User: Which surface does this nanobody cover on its target, a polyketide cyclase / dehydrase and lipid transport protein from Occultella?

Target: MTTAIDTRVLIRTARDRVWDVLTDFSRAHEWMAEATDMRQDDATLAVGSVLRFRAQNSDRTSTVEALEPGRMIALASDGPGVHAVYTYTLTDVDGGTEVRLVADVGTSGPMRLLGPVIRGSIAKADGGQLVALARLLTTNDTPA

Starting nanobody: EVQLVESGGGLVQAGGSLRLSCVASGISLKGNILAWYRQPPGNERDWVATIYGTLLMYADSVKGRFTVSRDNAKNTLYLQMNSLEPEDTATYYCWDHKNFIWGQGTLVTVSS

Predicted complex (target, then binder):
């Protein structure tokens, strides 16, 4: 596994509020530019839960690989010769919440030669997610 | 509708040749990482060939016999298969990594 994204943002909002928005997948399209129609298969979010969504006119899935409610969620996706894990981590800090996104990519077989290209493509498509999330949470909460 | 459609499969004698086509609709193949996979009867899908720009890669079992290519004007991926062997018998699938989609497959049967 090699890192494609490692980004952080400070959001001037309480951690539980950030978590509620981050894990409300019906709203994922508001901050995940490349994904639409995201939905959980299970009513309760847990390790092993499947998320279904559309990206670039294709049906996709991710699986919850790890979960610490309010603190961390890791989403895993698979393709031919490619495995990706997106880990979102929330930390209380002065002035709000720090959110970190780490996207790690594993390649196998022939895709090992294309690892840098695949990581570059992921960084280009998804590297701006946290900025979009921060804008979403601060647009609806304007200080006087 | 977005889809990949393979064609050109069929029954061929050992030593023969076939050319497979994969036509995309609703998406562009230009500049994408594109691949051919095959699934022998009762087995998992195996990688065959990949094209990305000028980079061409082949599985050891098909090197020197198969050629992958692309025609951007026709939005089509090709696989030229020469010197076919019975172990090449499989359903052949195209894959577009950018759009994360498979074709429906085309069956190739190589008889001895």
């Amino acid at each position: 596994m090699t890192t494609a994204i490692d980004t952080r943002v400070l959001i001037r909002t309480a951690r539980d509020r950030v978590w509620d928005v981050l894990t409300d997948f019906s709203r994922a399209h508001e901050w995940m530019a490349e994904a639409t129609d995201m939905r959980q298969d299970d009513a309760t979010l847990a390790v092993g839960s499947v998320l279904r969504f559309r990206a670039q006119n294709s049906d996709r899935t991710s699986t919850v690989e790890a979960l610490e409610p309010g603190r961390m969620i890791a989403l895993a996706s698979d393709g031919p010769g490619v495995h990706a894990v997106y880990t979102y981590t929330l930390t209380d800090v002065d002035g709000g919440t720090e959110v970190r996104l780490v996207a790690d990519v594993g390649t196998s077989g022939p895709m090992r030669l294309l690892g840098p290209v695949i990581r570059g493509s992921i960084a280009k498509a998804d590297g701006g997610q946290l900025v979009a999330l921060a804008r979403l949470l601060t647009t609806n909460d304007t200080p006087a | 509708e977005v889809q990949l459609v393979e064609s050109g499969g069929g029954l061929v004698q050992a030593g023969g040749s076939l050319r497979l086509s994969c036509v995309a609709s609703g998406i562009s193949l230009k500049g994408n990482i594109l691949a051919w996979y095959r699934q022998p009867p009762g087995n998992e899908r195996d990688w065959v060939a990949t094209i990305y720009g000028t980079l061409l890669m082949y599985a050891d079992s098909v090197k020197g016999r198969f050629t992958v290519s692309r025609d951007n004007a026709k939005n089509t991926l090709y696989l030229q298969m020469n010197s076919l062997e019975p172990e090449d018998t499989a359903t052949y699938y195209c894959w577009d990594h950018k759009n994360f989609i498979w074709g429906q497959g085309t069956l190739v049967t190589v008889s001895s």

Advisor: It covers a hydrophobic helical patch around the target's Pro110, Met111 and Leu114, a loop at Pro80, and a polar stretch around Ser58. The binder's CDR1 and CDR2 loops lie on the helical patch, while CDR3 reaches the polar stretch. Numbering is sequential along each chain. All structures and binding outcomes here are computational estimates, with no measurement behind them.

User: With that design as the baseline, what do I33L and F100L do?

Advisor: They are predicted to diminish binding sharply. In the baseline, binder Ile33 rests against target Met111 and Leu114, and binder Phe100 against target Arg60 and Gly79. Both changes keep hydrophobicity, so shape may matter, but the variant cannot be placed reliably.

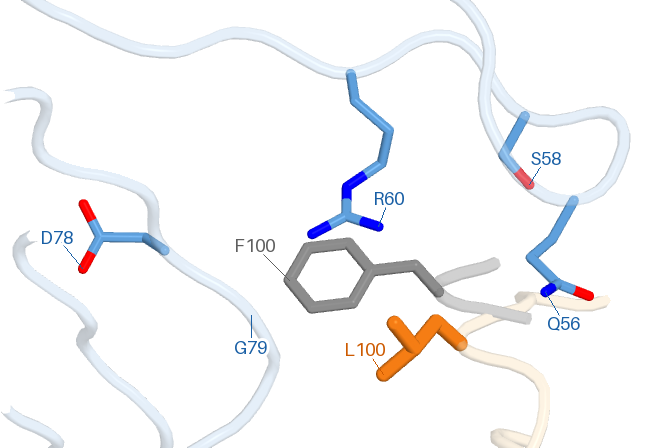
F100L is shown near target Gln56, Ser58 and Arg60, with the old side chain gray, the new one orange and target residues blue. Only one of the repeated predictions is pictured each time, with dashes for its possible hydrogen bonds; a bond that most other predictions lack is treated as absent in the text.

User: What about K98M, F100L and I101H?

Advisor: The predicted effect is strongly negative. Binder Lys98 and Ile101 only graze target Gln56 and Ser58, respectively. Losing the aromatic ring between them is a plausible cause, though no dependable pose confirms it.

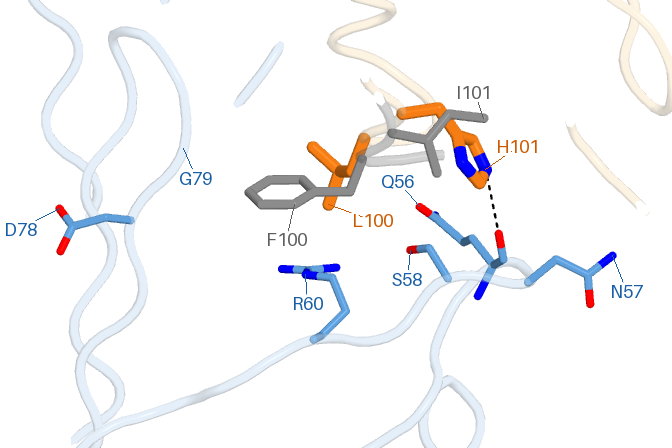
F100L and I101H appear beside target Asn57, Ser58 and Arg60.

User: And G26N, N99D and I101F?

Advisor: These are predicted to diminish binding greatly, leaving the pose uncertain. Binder Gly26 has no stable contact, whereas Asn99 hydrogen-bonds through its backbone to target Ser58. Added charge or bulk might disturb that part of CDR3.

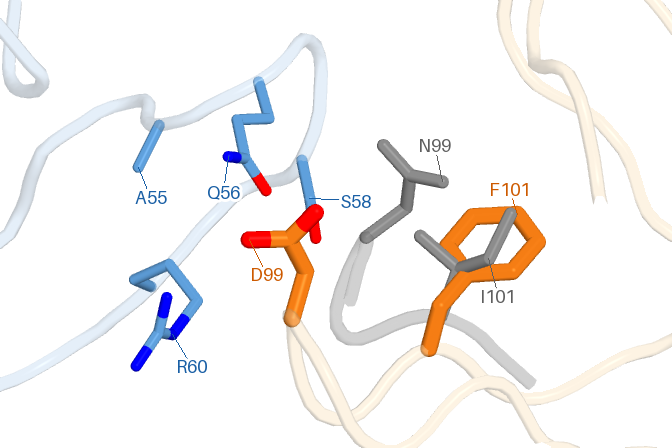
N99D and I101F are laid onto the baseline pose near target Gln56, Ser58 and Arg60.

User: How do Y52V, W95F and N99Q fare?

Advisor: Their predicted effect is very negative. Binder Tyr52 covers target Leu114 and Val117, and binder Trp95 meets target Pro80. Shrinking both aromatics may weaken two patches at once, but no trustworthy pose emerges.

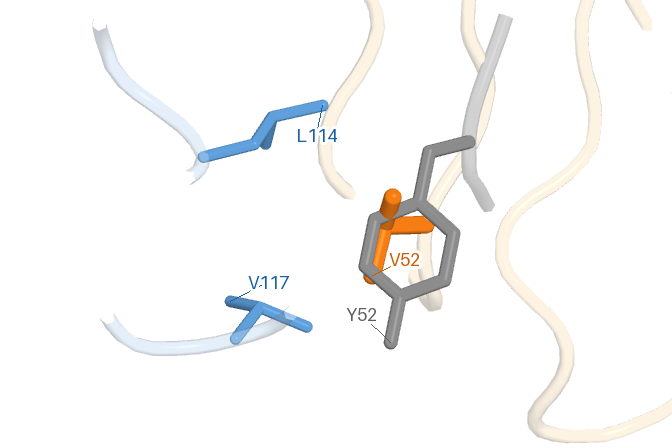
Y52V is shown with target Leu114 and Val117.

User: What if I33L is paired with I101H?

Advisor: The pair is predicted to diminish binding. Binder Leu33 keeps target Leu114 but loses Met111, while binder His101 only brushes target Asn57 and Ser58. A new contact between binder Phe100 and target Gln56 apparently does not compensate.

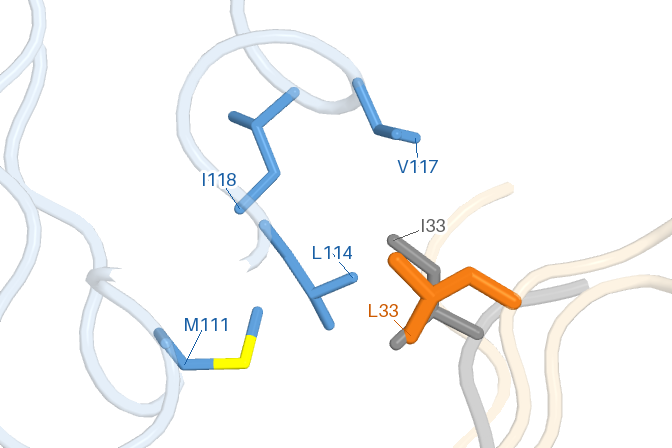
I33L appears among target Met111, Leu114, Val117 and Ile118.

User: And G26Y with I101H?

Advisor: This variant is predicted to boost binding and becomes the baseline. Binder His101 hydrogen-bonds to target Ser58, which an isoleucine side chain cannot do. Nearby, the binder's Lys98 backbone bonds to target Gln56, its Asn99 bonds to target Asn57, and its Phe100 gains contact with target Gln56. A better polar fit seems likely, although binder Tyr26, with no stable contact, could help indirectly.

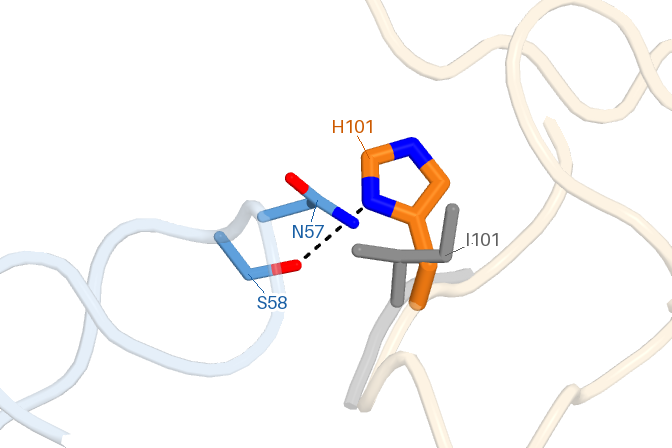
I101H is shown beside target Asn57 and Ser58.

User: From there, what do N99L and F100W do?

Advisor: The predicted effect is heavily negative, with no reliable pose. Leucine cannot reproduce binder Asn99's side-chain hydrogen bond to target Asn57, and tryptophan may fit poorly where binder Phe100 meets target Gln56, Arg60 and Gly79.

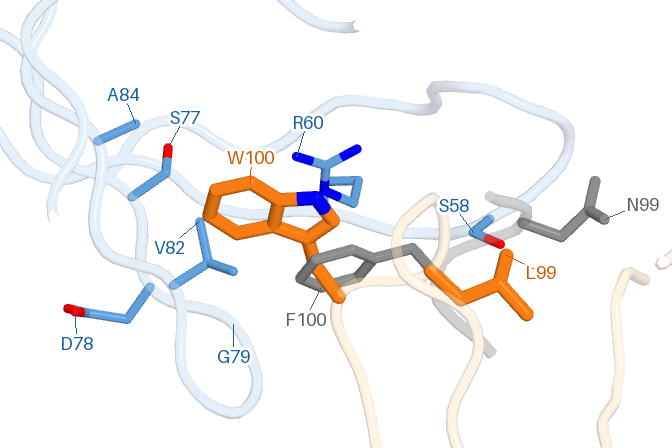
N99L and F100W appear near target Ser58, Arg60 and Gly79.

User: How about K98M and F100L?

Advisor: They are predicted to diminish binding. Binder Met98 loses the backbone bond to target Gln56, binder Leu100 loses target Gly79, and binder Asn99 gives up its bonds to target Asn57 and Ser58. The binder's Ile33 and Leu55 gain helical contacts, seemingly too little to offset the loosened CDR3.

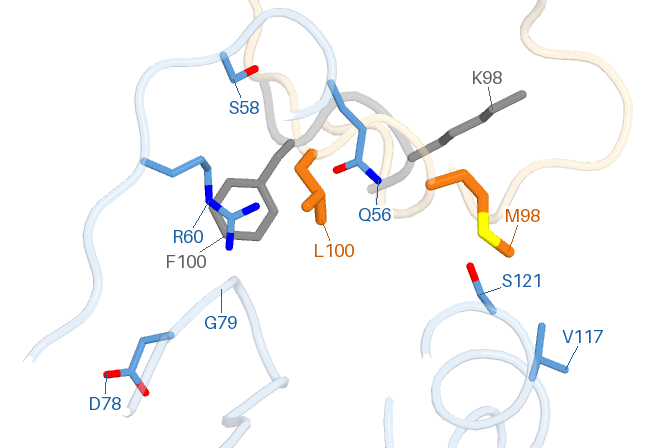
K98M and F100L are shown with target Gln56, Arg60, Val117 and Ser121.

User: What happens with Y52N, K98T and F100L?

Advisor: A large negative effect is predicted. Binder Asn52 loses tyrosine's hold on target Leu114 and Val117, consistent with a small polar group suiting that patch poorly. The pose shifts, with binder Thr98 and Leu100 leaving their former partners for target Ser121, which the threonine scarcely reaches.

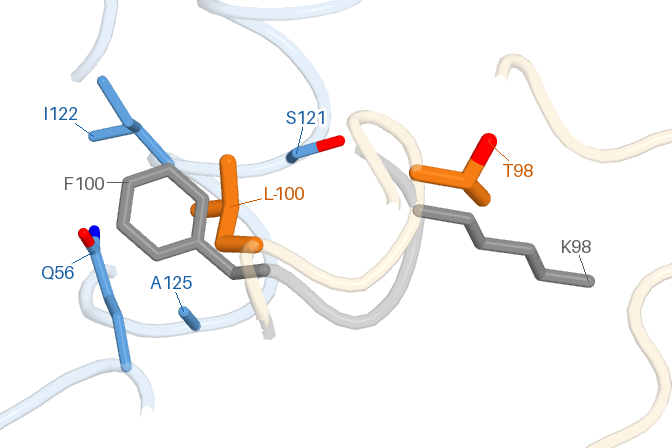
K98T and F100L appear near target Gln56, Ser121, Ile122 and Ala125, with the old binder laid onto the new pose.

User: What about I33V, K98Y and F100W?

Advisor: Together they are predicted to diminish binding substantially. Valine trims the binder side chain facing target Met111 and Leu114, while two bulkier residues enter CDR3 near target Gln56. A gap in one place and crowding in another could be responsible, but there is no credible pose to check this against.

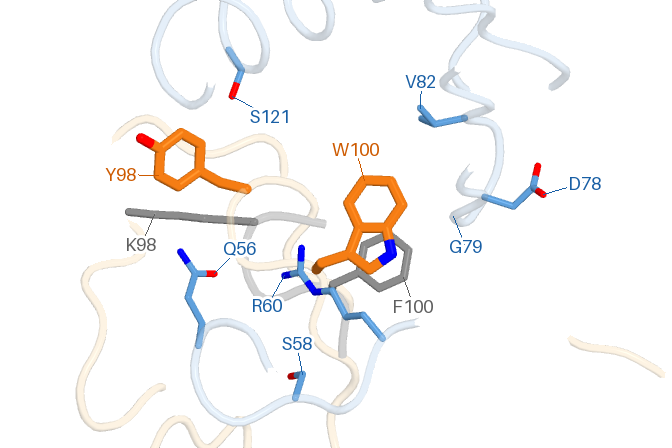
K98Y and F100W are shown near target Gln56, Arg60, Gly79 and Ser121.

User: And I33D, Y52E and K98H?

Advisor: This set is predicted to diminish binding severely, and its placement is unresolved. Binder positions 33 and 52 face target Met111, Leu114 and Val117, where carboxylates would probably shed water without finding charged partners. The part played by K98H is unclear.

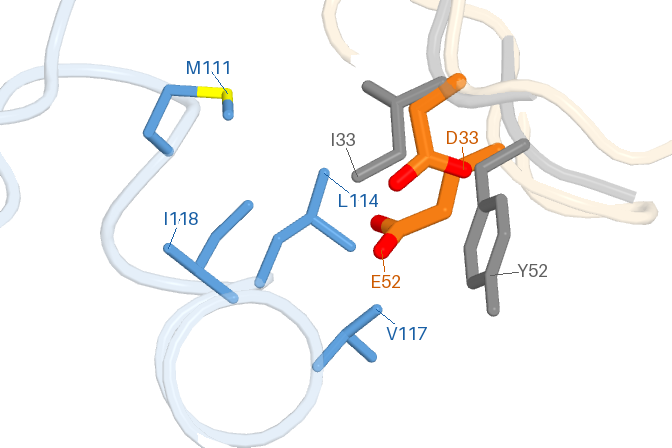
I33D and Y52E are laid onto the baseline pose beside target Met111, Leu114, Val117 and Ile118.

User: How does I33L fare with H97Q?

Advisor: The predicted effect is strongly negative. In the baseline, binder Ile33 lies against target Met111 and Leu114, and binder His97 against target Met111 and Ile118. Altering both may loosen the fit around their shared methionine, though the variant's pose is too uncertain to tell.

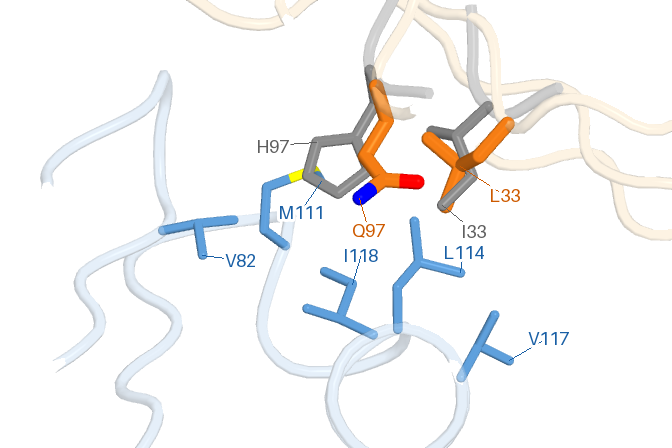
I33L and H97Q appear with target Met111, Leu114, Val117 and Ile118.

User: And I33L, H97Q and K98M together?

Advisor: They are predicted to boost binding greatly, and all three join the baseline. The pose shifts: binder Leu33 covers target Leu114 and Val117, while binder Gln97 keeps target Ile118 and hydrogen-bonds to target Ser121, a good match for an amide. Binder Phe100 now sits among target Gln56, Ser121, Ile122 and Ala125. The binder's Trp47, Leu55 and Trp95 gain target Met111, Leu114 and Gln56, respectively, although some contacts go, including binder Asn99's bond to target Asn57.

Only K98M separates this variant from the previous one, so it is decisive in this combination. Yet binder Met98 loses the backbone bond to target Gln56 and merely skims target Val117 and Ser121, so its own contacts do not explain the gain. It may favor the shifted pose, given suitable neighbors; the earlier variants pairing it with F100L are predicted to diminish binding.

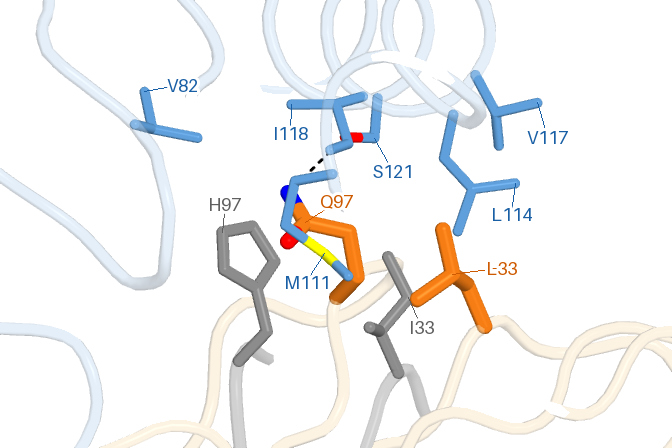
I33L and H97Q are shown with target Leu114, Val117, Ile118 and Ser121.

User: On that baseline, what do L33Q, T50Y and F100S do?

Advisor: Their predicted effect is sharply negative, and no convincing pose is found. Binder Gln33 brings a polar group to target Leu114 and Val117, and binder Ser100 lacks the ring that reaches target Ile122 and Ala125. Tyrosine may also be too large where binder Thr50 lightly meets target Met111 and Leu114.

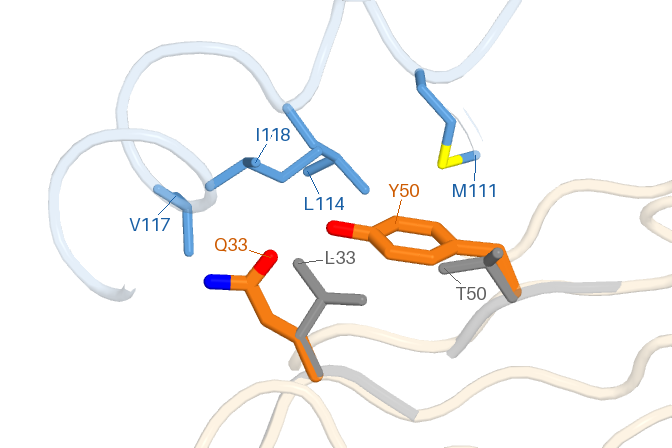
L33Q and T50Y are laid onto the baseline pose near target Met111, Leu114 and Val117.

User: What about L33Q with H101D?

Advisor: This pair is predicted to diminish binding markedly. Glutamine again seems ill suited to the hydrophobic helix, while aspartate replaces the binder ring resting on target Asn57 with a short, charged group. With no reliable pose and both changes made together, neither can be singled out.

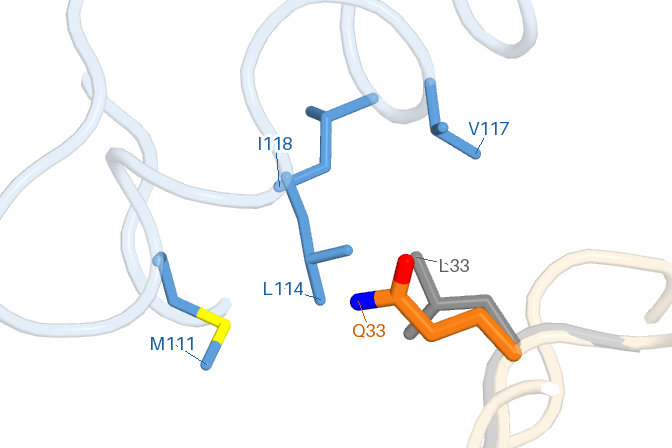
L33Q is laid onto the baseline pose among target Met111, Leu114, Val117 and Ile118.

User: And L33K with F100L?

Advisor: The predicted effect is very negative, and the nanobody moves to a different surface. Binder Lys33 hydrogen-bonds to the backbone of target His29 and Met32, while binder Leu100 meets target Val131 and Ala132 and bonds through its backbone to target Arg135. The move suggests that the former site tolerates the charge, the missing ring or both poorly.

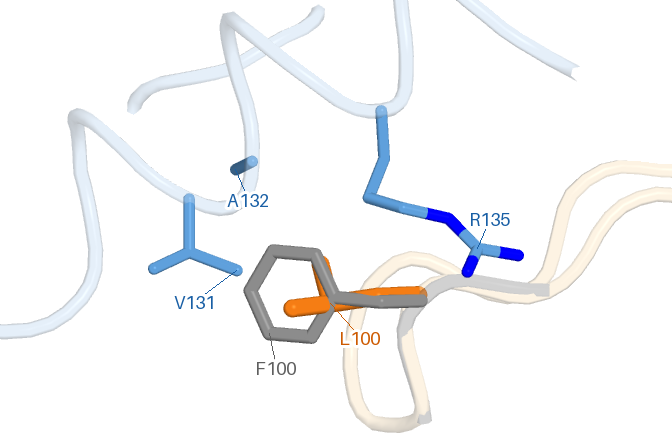
F100L appears near target Val131, Ala132 and Arg135, with the old binder laid onto the new pose.

User: How do Y52R, L55I and F100Y fare?

Advisor: They are predicted to diminish binding steeply, with no settled placement. Binder Arg52 would put a charge by target Val117, binder Ile55 alters the branching against target Leu114, and binder Tyr100 adds a hydroxyl near target Ile122 and Ala125. Any of these might spoil the hydrophobic fit.

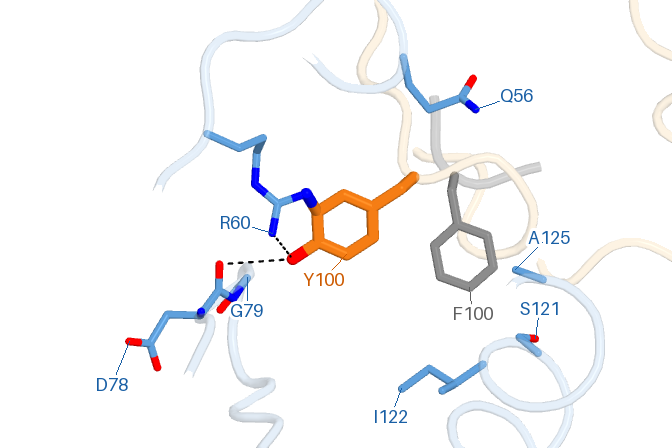
F100Y is shown near target Gln56, Ser121, Ile122 and Ala125.

User: What happens with T50V and G53K?

Advisor: The predicted effect is positive, so both enter the baseline. Valine swaps threonine's hydroxyl for a methyl group, and binder position 50 goes from brushing target Met111 and Leu114 to resting on target Pro110. Binder Leu33 trades target Val117 for Met111, which binder Trp47 releases. A compact nonpolar group plausibly suits this patch, though binder Lys53, which like the glycine has no stable contact, may contribute indirectly.

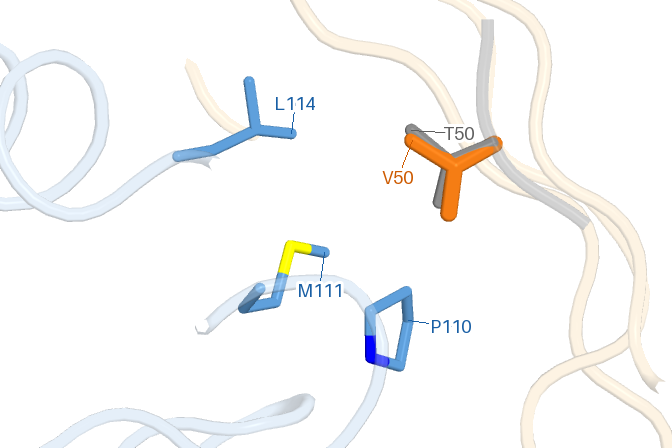
T50V appears beside target Pro110, Met111 and Leu114.

User: Which design comes out best overall?

Advisor: The one carrying G26Y, I33L, T50V, G53K, H97Q, K98M and I101H. These changes are predicted to boost binding greatly over the start, and the interface is modelled with confidence.

Final nanobody: EVQLVESGGGLVQAGGSLRLSCVASYISLKGNLLAWYRQPPGNERDWVAVIYKTLLMYADSVKGRFTVSRDNAKNTLYLQMNSLEPEDTATYYCWDQMNFHWGQGTLVTVSS

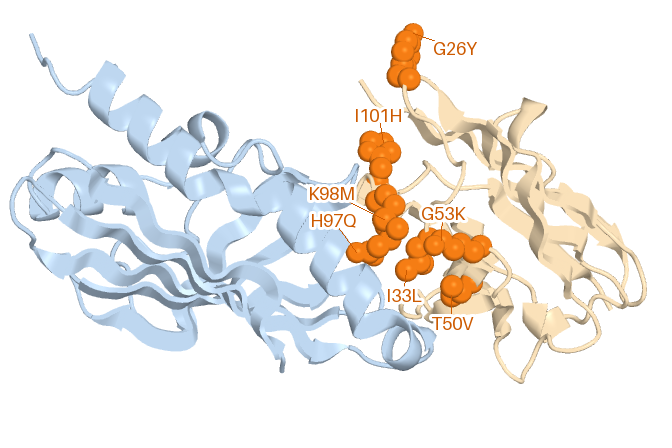
The whole final complex is shown with the target pale blue, the binder pale orange and the side chains that differ from the start as orange spheres.

User: What does this target want from a binder?

Advisor: The predictions favor hydrophobic cover for target Pro110, Met111, Leu114 and Val117, supplied by the binder's aliphatic Leu33, Val50, Leu55 and Met57 and its aromatic Trp47 and Tyr52. Further aromatics, binder Tyr37, Trp95 and Trp102, gather on target Pro80, and the backbone of binder Trp102 bonds to target Gln56 and Asn57.

In CDR3, they favor an amide at 97 that bonds to target Ser121, phenylalanine at 100 against target Gln56, Ile122 and Ala125, and histidine at 101 beside target Asn57. Binder Leu33 and Gln97 are favored in combination with Met98, so the three are best kept together.

They disfavor charged or small polar side chains at binder positions 33 and 52. Every variant replacing binder Phe100, even with another aromatic, is also predicted to diminish binding, though each of these replacements comes with other changes.